# Mutational analysis of an antibody Fv modelled against a DUF3243 domain protein

The starting design was an antibody Fv set against a mostly helical surface of a DUF3243 domain-containing protein from Bacillota. Every structure and outcome described here was computed, and none rests on a binding measurement.

Target sequence: MPEFSEVFRQQLTVLADKVRTMENLGMSNEGIAGVVTEVGDWLAREAEPRSAEQRLLKEMWQHASNQEQAQIATALIKLADRTVGRGVAK

Starting design: VH: QVQLQQPGAELVMPGASVKLSCKASGYTFTSYGMHWVKQRPGEGLEWIGEINPGIGNTNDNQKFKGKATLTVDKSSSTAYMQLSSLTSEDSAVYYCARGRPYNGGIYGMDYWGQGTSVTVSS VL: DIQMTQSPSSLSASLGGKVTITCKASQDINKFLAWYQHKPGKGPRLLIHYTSKLGPGIPSRFSGSGSGRDYSFSISNLEPVDIATYYCLQLNDSSTFGAGTKLELK

Predicted starting complex, target first:
């Protein structure tokens, strides 16, 4: 089974921690908006992605519509929580 | 602090082109989208388009295709809009506005320039 | 292309009162809707984004709601500083402003 790189797993852990309070708001407009903001900031923070997975996500994000970005962000947080054992509020 | 600096006014001839500037400061220029908005005298706001300064791609209002061309200069943190083939219909105030991080998406335009008043004279 | 129908075009209200402005989209805009205040001689000011989230420093007497194609915006406890023109903006894939609502106080 392909596994995520160690760098990417660490990145997912940091991201999951950053969005915990927004997840506690559930799928409210405030919660969704916060998650999208943190994912966008994470993908824009560095000039060079630190993992192949981050590079792929950055390319997807840069060409995505606003609706697509929201969907990428929420799907990514669900993946992050499953990968590092943290829950995502529904 | 976030600032978007625009020239106050431009007087231009019909048929000419003009390149409007929007110099950004107080934030990482390539991390936020940049929007342009038109307002003719006595009329409402009209969205022209958005550019991603990091990669240069644009999302343009079809109405302004061929009229407005959006570009950036990353080294000077400056966004540009070129208006071509000017007519009296192009006389308006043109605003630049910062979008939310990375493509300007979900949150709309949070910081605005003061606008450039373009007058197309006869 | 998504059209935005904003109502009313103008309105007059008393200090301390409440007003409600609506915007209807020609298709589902998935809550990607913002509200702006615009006063002469200044750039527009973001009040509300993503339907209901207050912008930075915006007082809670401003509110927004809606989903699908139908959205509303309200100002309670009206103050003289609220005299302005108000616009909705849809941001689904492209962007479209509503025609604006001019607010005056009686």
């Amino acid at each position: 089974m392909p596994e995520f790189s160690e760098v990417f797993r660490q990145q997912l852990t940091v991201l999951a921690d950053k969005v915990r309070t927004m997840e506690n708001l559930g799928m409210s407009n405030e919660g969704i908006a916060g998650v999208v903001t943190e994912v966008g900031d994470w993908l824009a923070r560095e000039a060079e992605p630190r993992s192949a997975e981050q590079r792929l996500l950055k390319e997807m994000w840069q060409h995505a519509s606003n609706q697509e970005q929201a969907q990428i962000a929420t799907a990514l947080i669900k993946l992050a929580d499953r990968t590092v054992g943290r829950g995502v509020a529904k | 602090q976030v600032q978007l600096q625009q020239p106050g006014a431009e007087l231009v001839m019909p048929g000419a082109s003009v390149k409007l500037s929007c110099k950004a400061s107080g934030y990482t220029f390539t991390s936020y989208g940049m929007h342009w908005v038109k307002q003719r005298p006595g009329e409402g706001l009209e969205w022209i388009g958005e550019i991603n300064p990091g990669i240069g791609n644009t999302n343009d209002n079809q109405k302004f295709k061929g009229k407005a061309t959006l570009t950036v200069d990353k080294s000077s943190s400056t966004a540009y809009m070129q208006l071509s083939s000017l007519t009296s219909e192009d006389s308006a105030v043109y605003y630049c506005a910062r979008g939310r991080p990375y493509n300007g998406g979900i949150y709309g335009m949070d910081y605005w320039g003061q606008g450039t008043s373009v007058t197309v004279s006869s | 292309d998504i059209q935005m129908t904003q109502s009313p075009s103008s309105l007059s209200a008393s200090l301390g009162g409440k007003v409600t402005i609506t915007c209807k989209a020609s298709q589902d805009i998935n809550k990607f809707l913002a509200w702006y205040q615009h006063k002469p001689g200044k750039g527009p000011r973001l009040l509300i984004h993503y339907t209901s989230k207050l912008g930075p420093g915006i007082p809670s007497r401003f509110s927004g709601s809606g989903s699908g194609r139908d959205y509303s915006f309200s100002i309670s406890n009206l103050e003289p500083v609220d005299i302005a023109t108000y616009y909705c903006l849809q941001l689904n894939d492209s962007s479209t402003f509503g025609a604006g609502t001019k607010l005056e106080l009686k």

Numbering is sequential along each chain. Antibody residues are marked VH or VL, and unmarked residues belong to the target.

In CDR-H3, VH Tyr102 lay against Leu43, Ala44, Trp61 and Gln62, while VH Ile106 covered Ala33 and Val36. VH Ile55 in CDR-H2 met Gln62 and His63. VL Phe32 in CDR-L1 rested on Asn66 and Gln67, and CDR-L3 hydrogen-bonded to Ser65 and Asn66. VL Lys31, VL Tyr50 and VL Ser52 gathered around Asn29, and VL Lys53 formed a salt bridge with Glu30. Each variant was built on and compared with the template, meaning the best design up to that point.

## Variant 1: VH tyrosine 107 to phenylalanine, VL phenylalanine 32 to leucine

This pair was disfavored by the calculation and was not kept. VH Tyr107 had only grazed Thr37, whereas VL Phe32 had covered Asn66 and Gln67. Losing that flat ring may have mattered more, but the variant could not be placed reliably on the target.

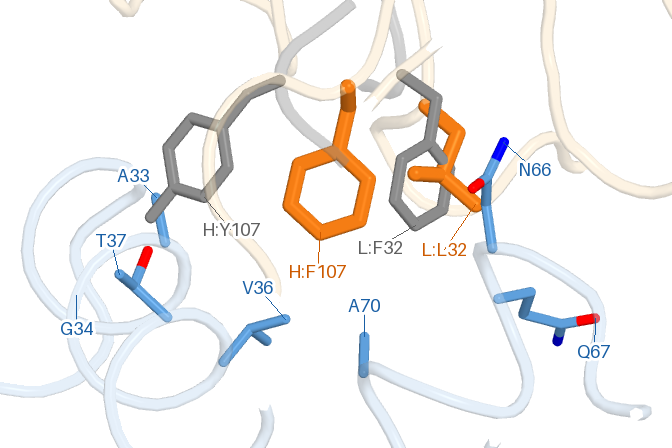
VL phenylalanine 32 to leucine and VH tyrosine 107 to phenylalanine, with old side chains gray, new ones orange and target residues, including Thr37, Asn66 and Gln67, blue. Dashes in these pictures mark polar contacts in a single prediction; the text follows the consensus of the predictions, so the two can differ.

## Variant 2: VH arginine 100 to threonine, VL aspartate 93 to serine

These mutations were predicted to destabilize the complex, so the starting design remained the template. VH Arg100 in CDR-H3 had brushed Thr37, and VL Asp93 had hydrogen-bonded to Ser65. Both replacements were shorter, but no dependable arrangement emerged to explain the result.

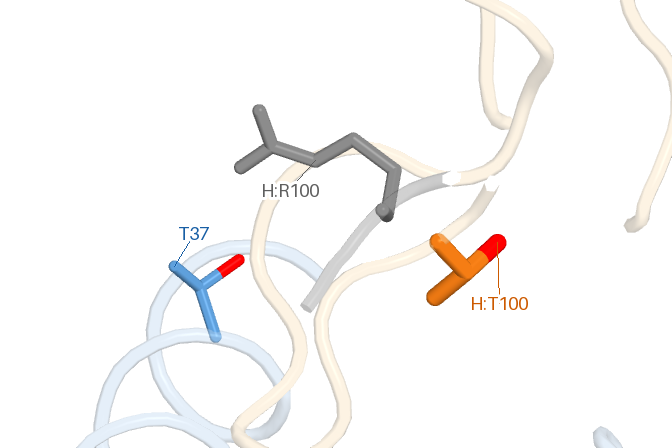
VH arginine 100 to threonine near Thr37, with the variant superimposed on the template's pose.

## Variant 3: VH arginine 100 to lysine, VH tyrosine 102 to glutamate, VL leucine 91 to glutamate

The calculation favored this combination, which became the template. VH Lys100 hydrogen-bonded to Asn66 and Gln69, whose amide oxygens suit a charged donor. VH Glu102 gave up most of the tyrosine's packing but retained Ala44 and made a backbone hydrogen bond with Trp61. VL Glu91 preserved the backbone bond with Asn66.

Nearby, VH Asn103 engaged Gly40 and Asp41, while VL Asn30 and VL Asp93 lost their bonds to Gln67 and Ser65. The new CDR-H3 contacts plausibly outweighed the losses, although no single mutation could be credited.

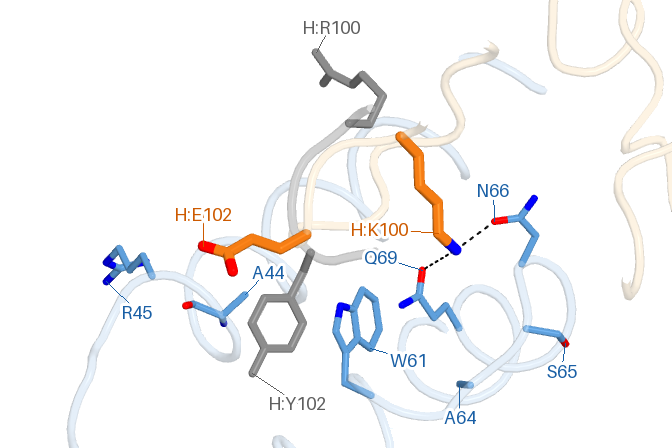
VH tyrosine 102 to glutamate and VH arginine 100 to lysine beside Ala44, Trp61, Asn66 and Gln69.

## Variant 4: VH glycine 104 to serine, VH glycine 105 to proline

Replacing both CDR-H3 glycines was predicted to stabilize the complex, and the pair was carried forward. The glycines had made only marginal contact in the template. VH Ser104 now lay against Thr37 and hydrogen-bonded to it, while VH Pro105 fitted against Val36, Asn66 and Gln69. Besides adding contact surface, the mutations probably stiffened the loop, since proline restricts the backbone.

VL Lys31 gained packing with Asn29 and VL Phe32 with Ala70. VH Asn103 lost packing with Asp41, and VL Tyr50 its backbone bond with Asn29.

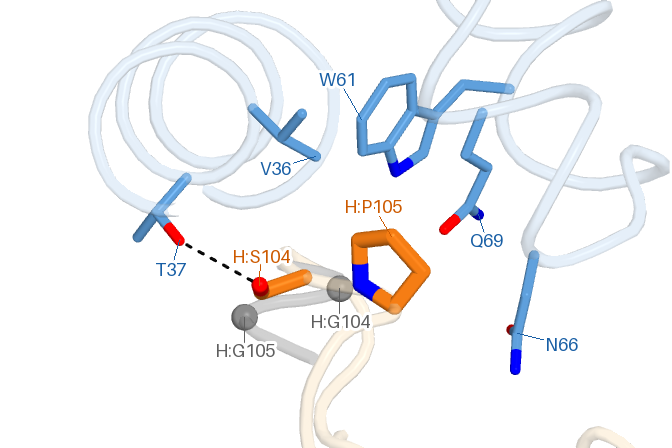
VH glycine 104 to serine and VH glycine 105 to proline near Val36, Thr37, Asn66 and Gln69, with the old binder superimposed on the new pose.

## Variant 5: VH isoleucine 55 to valine, VH asparagine 103 to leucine, VL phenylalanine 32 to leucine

This set was strongly disfavored and was discarded. Leucine could not reproduce the side-chain hydrogen bonds of VH Asn103 with Asp41 and Arg45, and the other mutations trimmed residues that had covered Gln62, His63, Asn66, Gln67 and Ala70. The predicted binding mode was too uncertain to separate these effects.

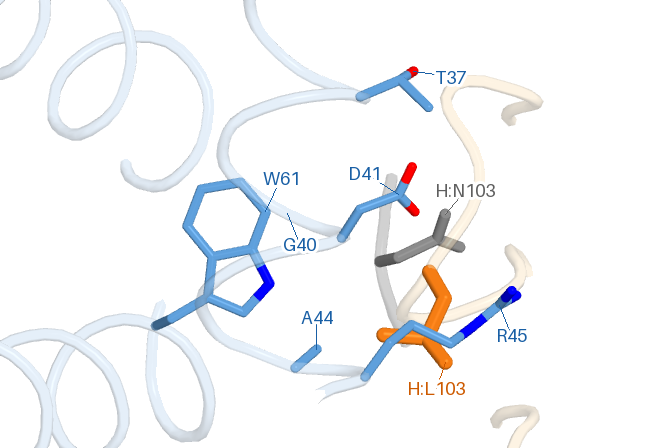
VH asparagine 103 to leucine near Gly40, Asp41 and Arg45, with the variant overlaid on the template's pose.

## Variant 6: VH glycine 54 to serine, VH lysine 100 to arginine, VL lysine 31 to asparagine

Together these were predicted to stabilize the complex, and all three entered the template. The restored VH Arg100 kept the lysine's bonds to Asn66 and Gln69, and VL Asn31 kept the bond to Asn29, though each lost some packing. VH Ser54, like the glycine, made no persistent contact. VL Tyr50 gained contact with Ala33, but these small shifts did not clearly explain the improvement.

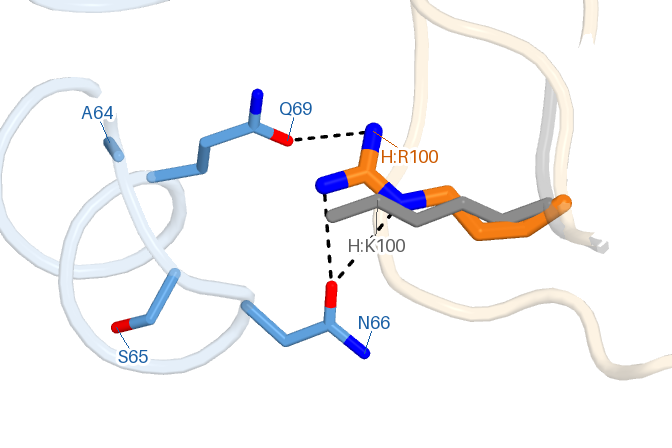
VH lysine 100 to arginine beside Ala64, Ser65, Asn66 and Gln69.

## Variant 7: VH isoleucine 55 to tyrosine, VH arginine 100 to lysine, VL phenylalanine 32 to leucine

A large destabilization was predicted, and the template was retained. The Fv found no well-defined position. Because VH Lys100 had served in earlier templates, the likelier causes were the bulkier residue beside Gln62 and His63 or the missing ring over Asn66, Gln67 and Ala70.

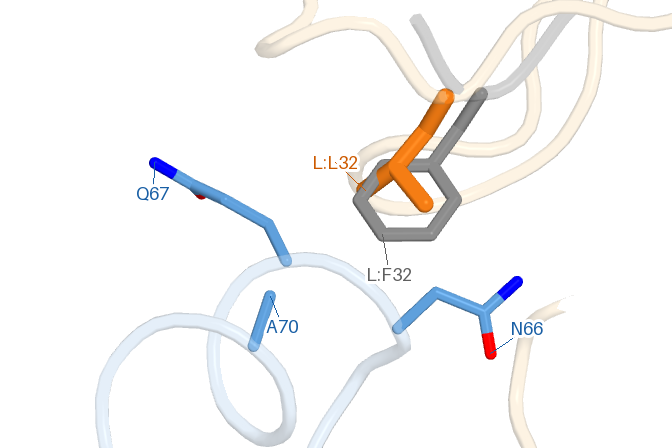
VL phenylalanine 32 to leucine near Asn66, Gln67 and Ala70.

## Variant 8: VH arginine 100 to leucine, VH asparagine 103 to threonine, VL glutamate 91 to arginine

The calculation strongly disfavored this variant, which was dropped. It removed the side chain bonding to Asn66 and Gln69, shortened the one reaching Asp41, and reversed a CDR-L3 charge beside Asn66. Any of these could have contributed, and no trustworthy geometry was obtained.

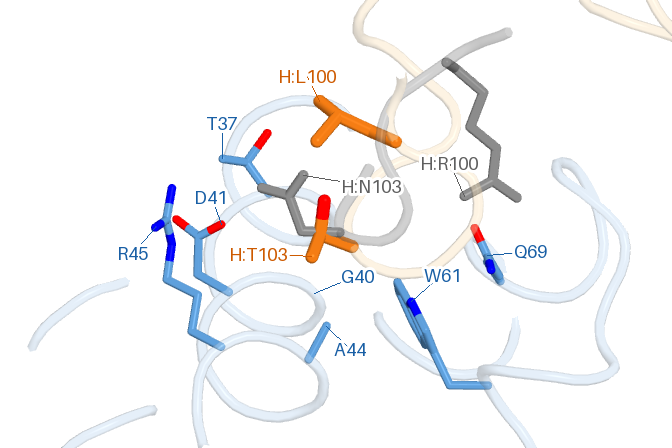
VH asparagine 103 to threonine and VH arginine 100 to leucine near Asp41, Arg45 and Gln69.

## Variant 9: VH glutamate 102 to lysine, VL lysine 53 to arginine, VL asparagine 92 to serine

These mutations were predicted to destabilize the complex and were not adopted. VH Lys102 kept the backbone bond with Trp61 but left Ala44. VL Ser92 in CDR-L3 kept packing and backbone pairing with Gln67, but lacked the asparagine's additional hydrogen bond. Contacts from VH Ser104 and VH Pro105 also thinned. Gains elsewhere, including VL Arg53 against Ala33, apparently did not compensate.

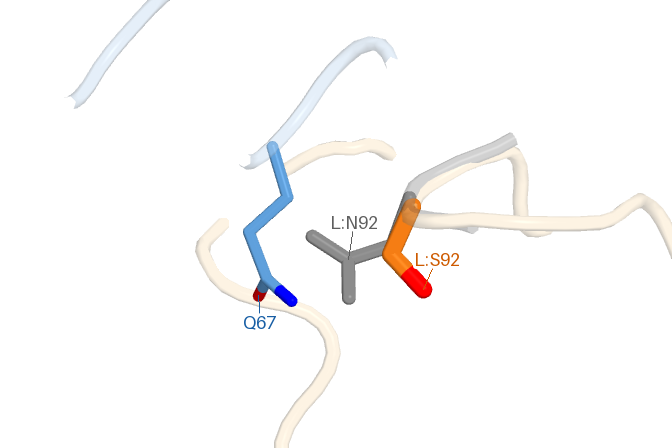
VL asparagine 92 to serine beside Gln67.

## Variant 10: VH proline 105 to alanine, VL tyrosine 50 to leucine

This pair was heavily disfavored, leaving the template unchanged. VH Ala105 kept Val36 but exchanged the proline's contacts with Asn66 and Gln69 for Ala33 and Thr37, and VH Ser104 lost its hydrogen bond. VL Leu50 in CDR-L2 kept Ala33 but traded packing against Asn29 for a backbone bond. The pattern suggested a shifted CDR-H3, although either mutation could have been responsible.

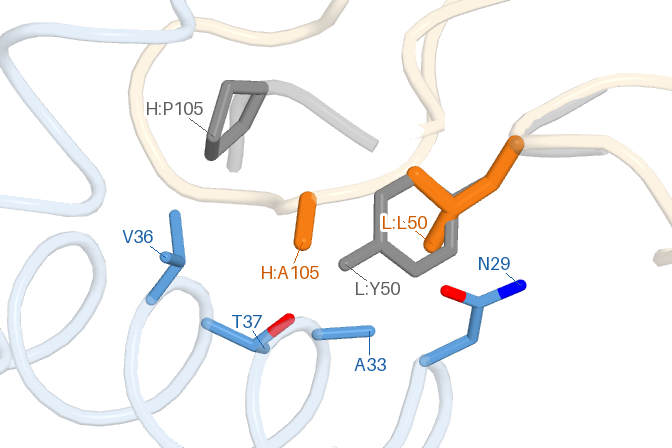
VH proline 105 to alanine and VL tyrosine 50 to leucine near Asn29, Ala33, Val36 and Thr37, with the old binder overlaid on the new pose.

## Variant 11: VL phenylalanine 32 to tryptophan, VL aspartate 93 to tyrosine

Enlarging both residues was predicted to destabilize the complex severely, and neither change was kept. VL Phe32 had lain across Asn66, Gln67 and Ala70, with VL Asp93 against Ser65. This stretch may lack room for larger rings, but without a reliable model, crowding remained a conjecture.

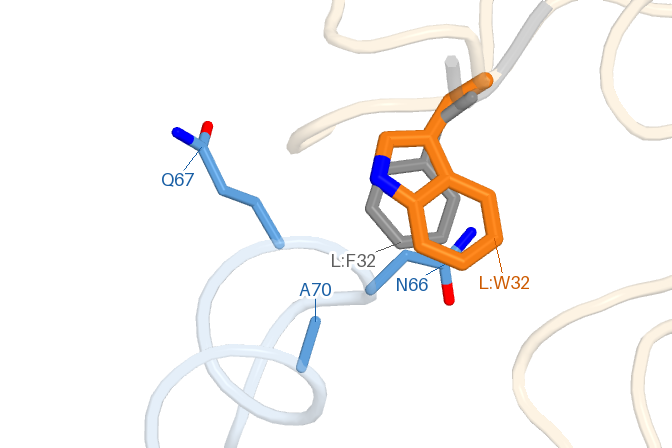
VL phenylalanine 32 to tryptophan near Asn66, Gln67 and Ala70.

## Variant 12: VH serine 104 to glutamine, VL asparagine 92 to histidine

The variant was strongly disfavored and set aside. VH Gln104 scarcely reached Thr37, losing the serine's packing and hydrogen bond. VL His92 retained packing and backbone pairing with Gln67 but lost the additional bond, and VH Asn103 left Arg45. Both replacements were polar, so side-chain size and geometry probably mattered.

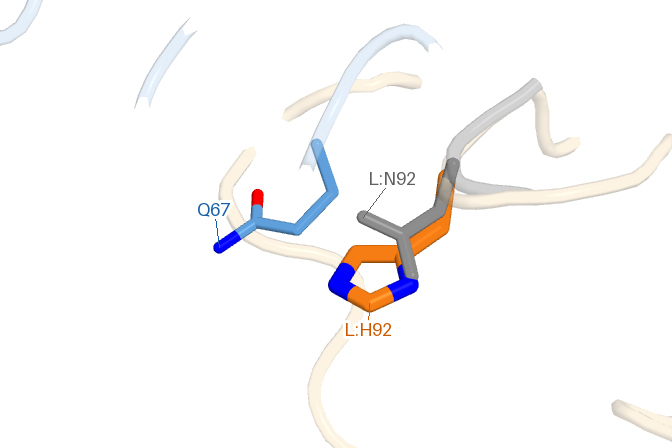
VL asparagine 92 to histidine beside Gln67.

## Variant 13: VH serine 104 to aspartate, VL lysine 53 to arginine

Marked destabilization was predicted, and the template stood. VH Asp104 preserved the serine's interactions with Thr37, and VL Arg53 remained peripheral. VH Glu102 lost contact with Ala44, which hardly explained so large an effect. One possibility was the cost of partly burying another negative charge near the helix carrying Asp41.

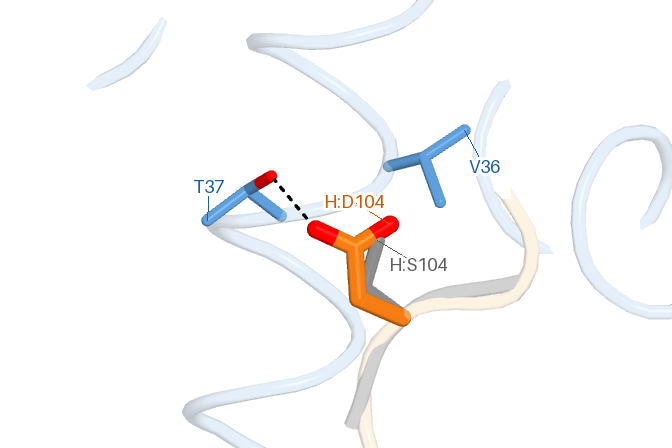
VH serine 104 to aspartate beside Val36 and Thr37.

## Variant 14: VH glutamate 102 to phenylalanine, VH asparagine 103 to glycine, VH proline 105 to glycine

The calculation heavily disfavored this loop sequence, and it was discarded. VH Phe102 packed against Ala44, Trp61 and Gln62, much as the original tyrosine had. However, the glycines merely skimmed Asn66, and VH Ser104 let go of Thr37. Aromatic packing seemingly could not offset the missing side chains and added flexibility.

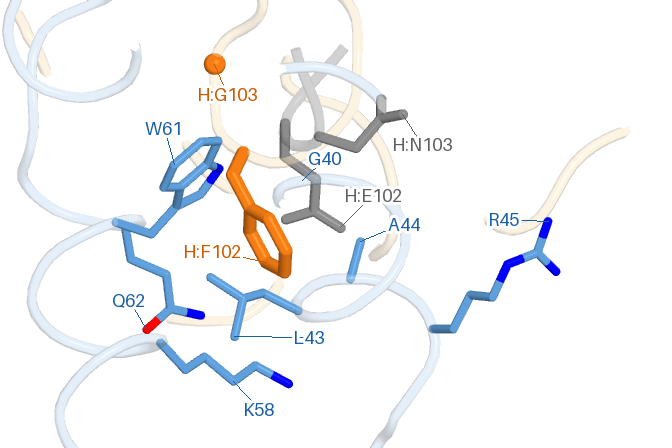
VH glutamate 102 to phenylalanine and VH asparagine 103 to glycine near Gly40, Ala44, Arg45, Trp61 and Gln62.

## Variant 15: VH asparagine 103 to aspartate, VL tyrosine 50 to histidine, VL asparagine 92 to serine

This set was predicted to destabilize the complex greatly and was not retained. VH Asp103 formed a salt bridge with Arg45 but placed its negative charge beside Asp41, formerly a hydrogen-bond partner. Repulsion may have displaced the loop, since VH Ser104 lost Thr37 and VH Pro105 its backbone bond with Asn66. VL His50 lost Ala33 but gained a backbone bond with Asn29, while VL Ser92 gained one with Ser65 and lost packing against Gln67.

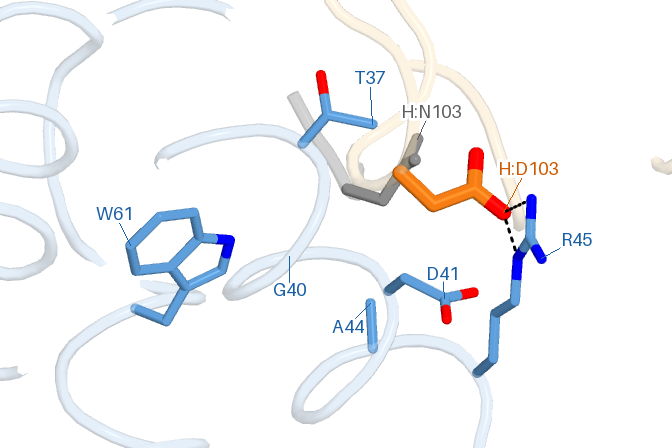
VH asparagine 103 to aspartate near Thr37, Asp41 and Arg45.

## Variant 16: VL asparagine 30 to tryptophan, VL phenylalanine 32 to tyrosine

These CDR-L1 mutations were strongly disfavored and were dropped. VL Asn30 had made only glancing contact with Gln67, beside the packed ring of VL Phe32. Either the bulky indole or the added hydroxyl might have disturbed that fit, but the variant's placement was too uncertain to tell.

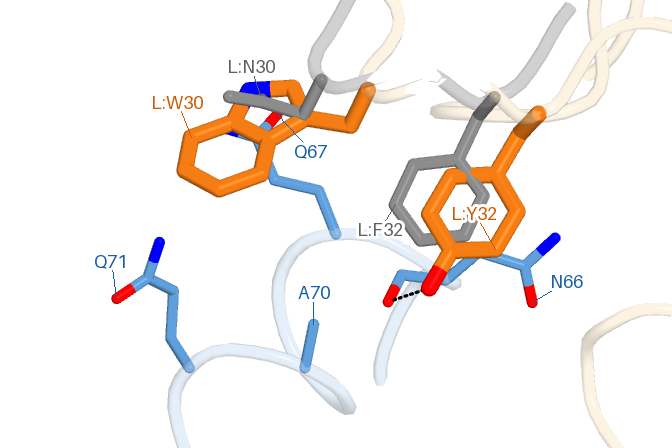
VL phenylalanine 32 to tyrosine and VL asparagine 30 to tryptophan near Asn66, Gln67, Ala70 and Gln71.

## The final design and what the predictions favored

Variant 6 was the best design overall, with a confidently modelled interface and a complex predicted to be far more stable than the starting one. It carried VH Ser54, VH Glu102, VH Ser104, VH Pro105, VL Asn31 and VL Glu91.

Final design: VH: QVQLQQPGAELVMPGASVKLSCKASGYTFTSYGMHWVKQRPGEGLEWIGEINPSIGNTNDNQKFKGKATLTVDKSSSTAYMQLSSLTSEDSAVYYCARGRPENSPIYGMDYWGQGTSVTVSS VL: DIQMTQSPSSLSASLGGKVTITCKASQDINNFLAWYQHKPGKGPRLLIHYTSKLGPGIPSRFSGSGSGRDYSFSISNLEPVDIATYYCLQENDSSTFGAGTKLELK

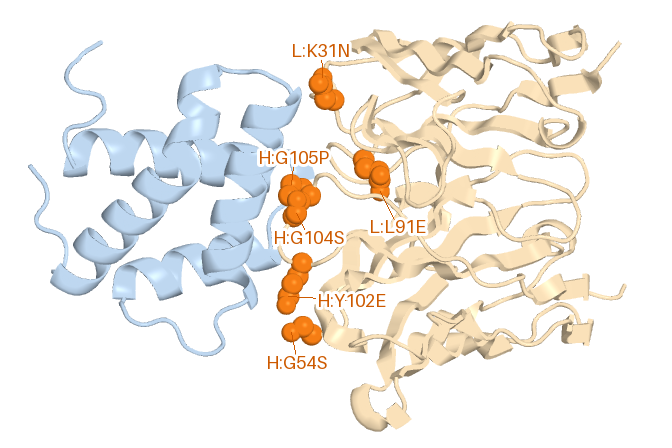
The whole final complex, with the target pale blue, the binder pale orange and side chains that differ from the start as orange spheres.

Because mutations always came in groups, preferences at single positions remained inferences. In CDR-H3, the predictions favored a long, positively charged donor at VH 100 for Asn66 and Gln69, a neutral amide at VH 103 beside Asp41 and Arg45, a small hydroxyl side chain at VH 104 for Thr37, and proline at VH 105 against Val36, Asn66 and Gln69. VH 102 contacted Ala44 and Trp61 without needing an aromatic ring.

Around this loop, the favored designs kept VH Ile55 against Gln62 and His63, VL Tyr50 and a hydrogen-bonding VL 31 at Asn29, VL Phe32 over Asn66 and Gln67, and VL Asn92 beside Gln67. Every variant that replaced VL Phe32 lost a well-defined pose, even when the replacement was aromatic. The predictions also argued against glycine at VH 103 to 105, negative charge at VH 103 or 104, and short uncharged side chains at VH 100.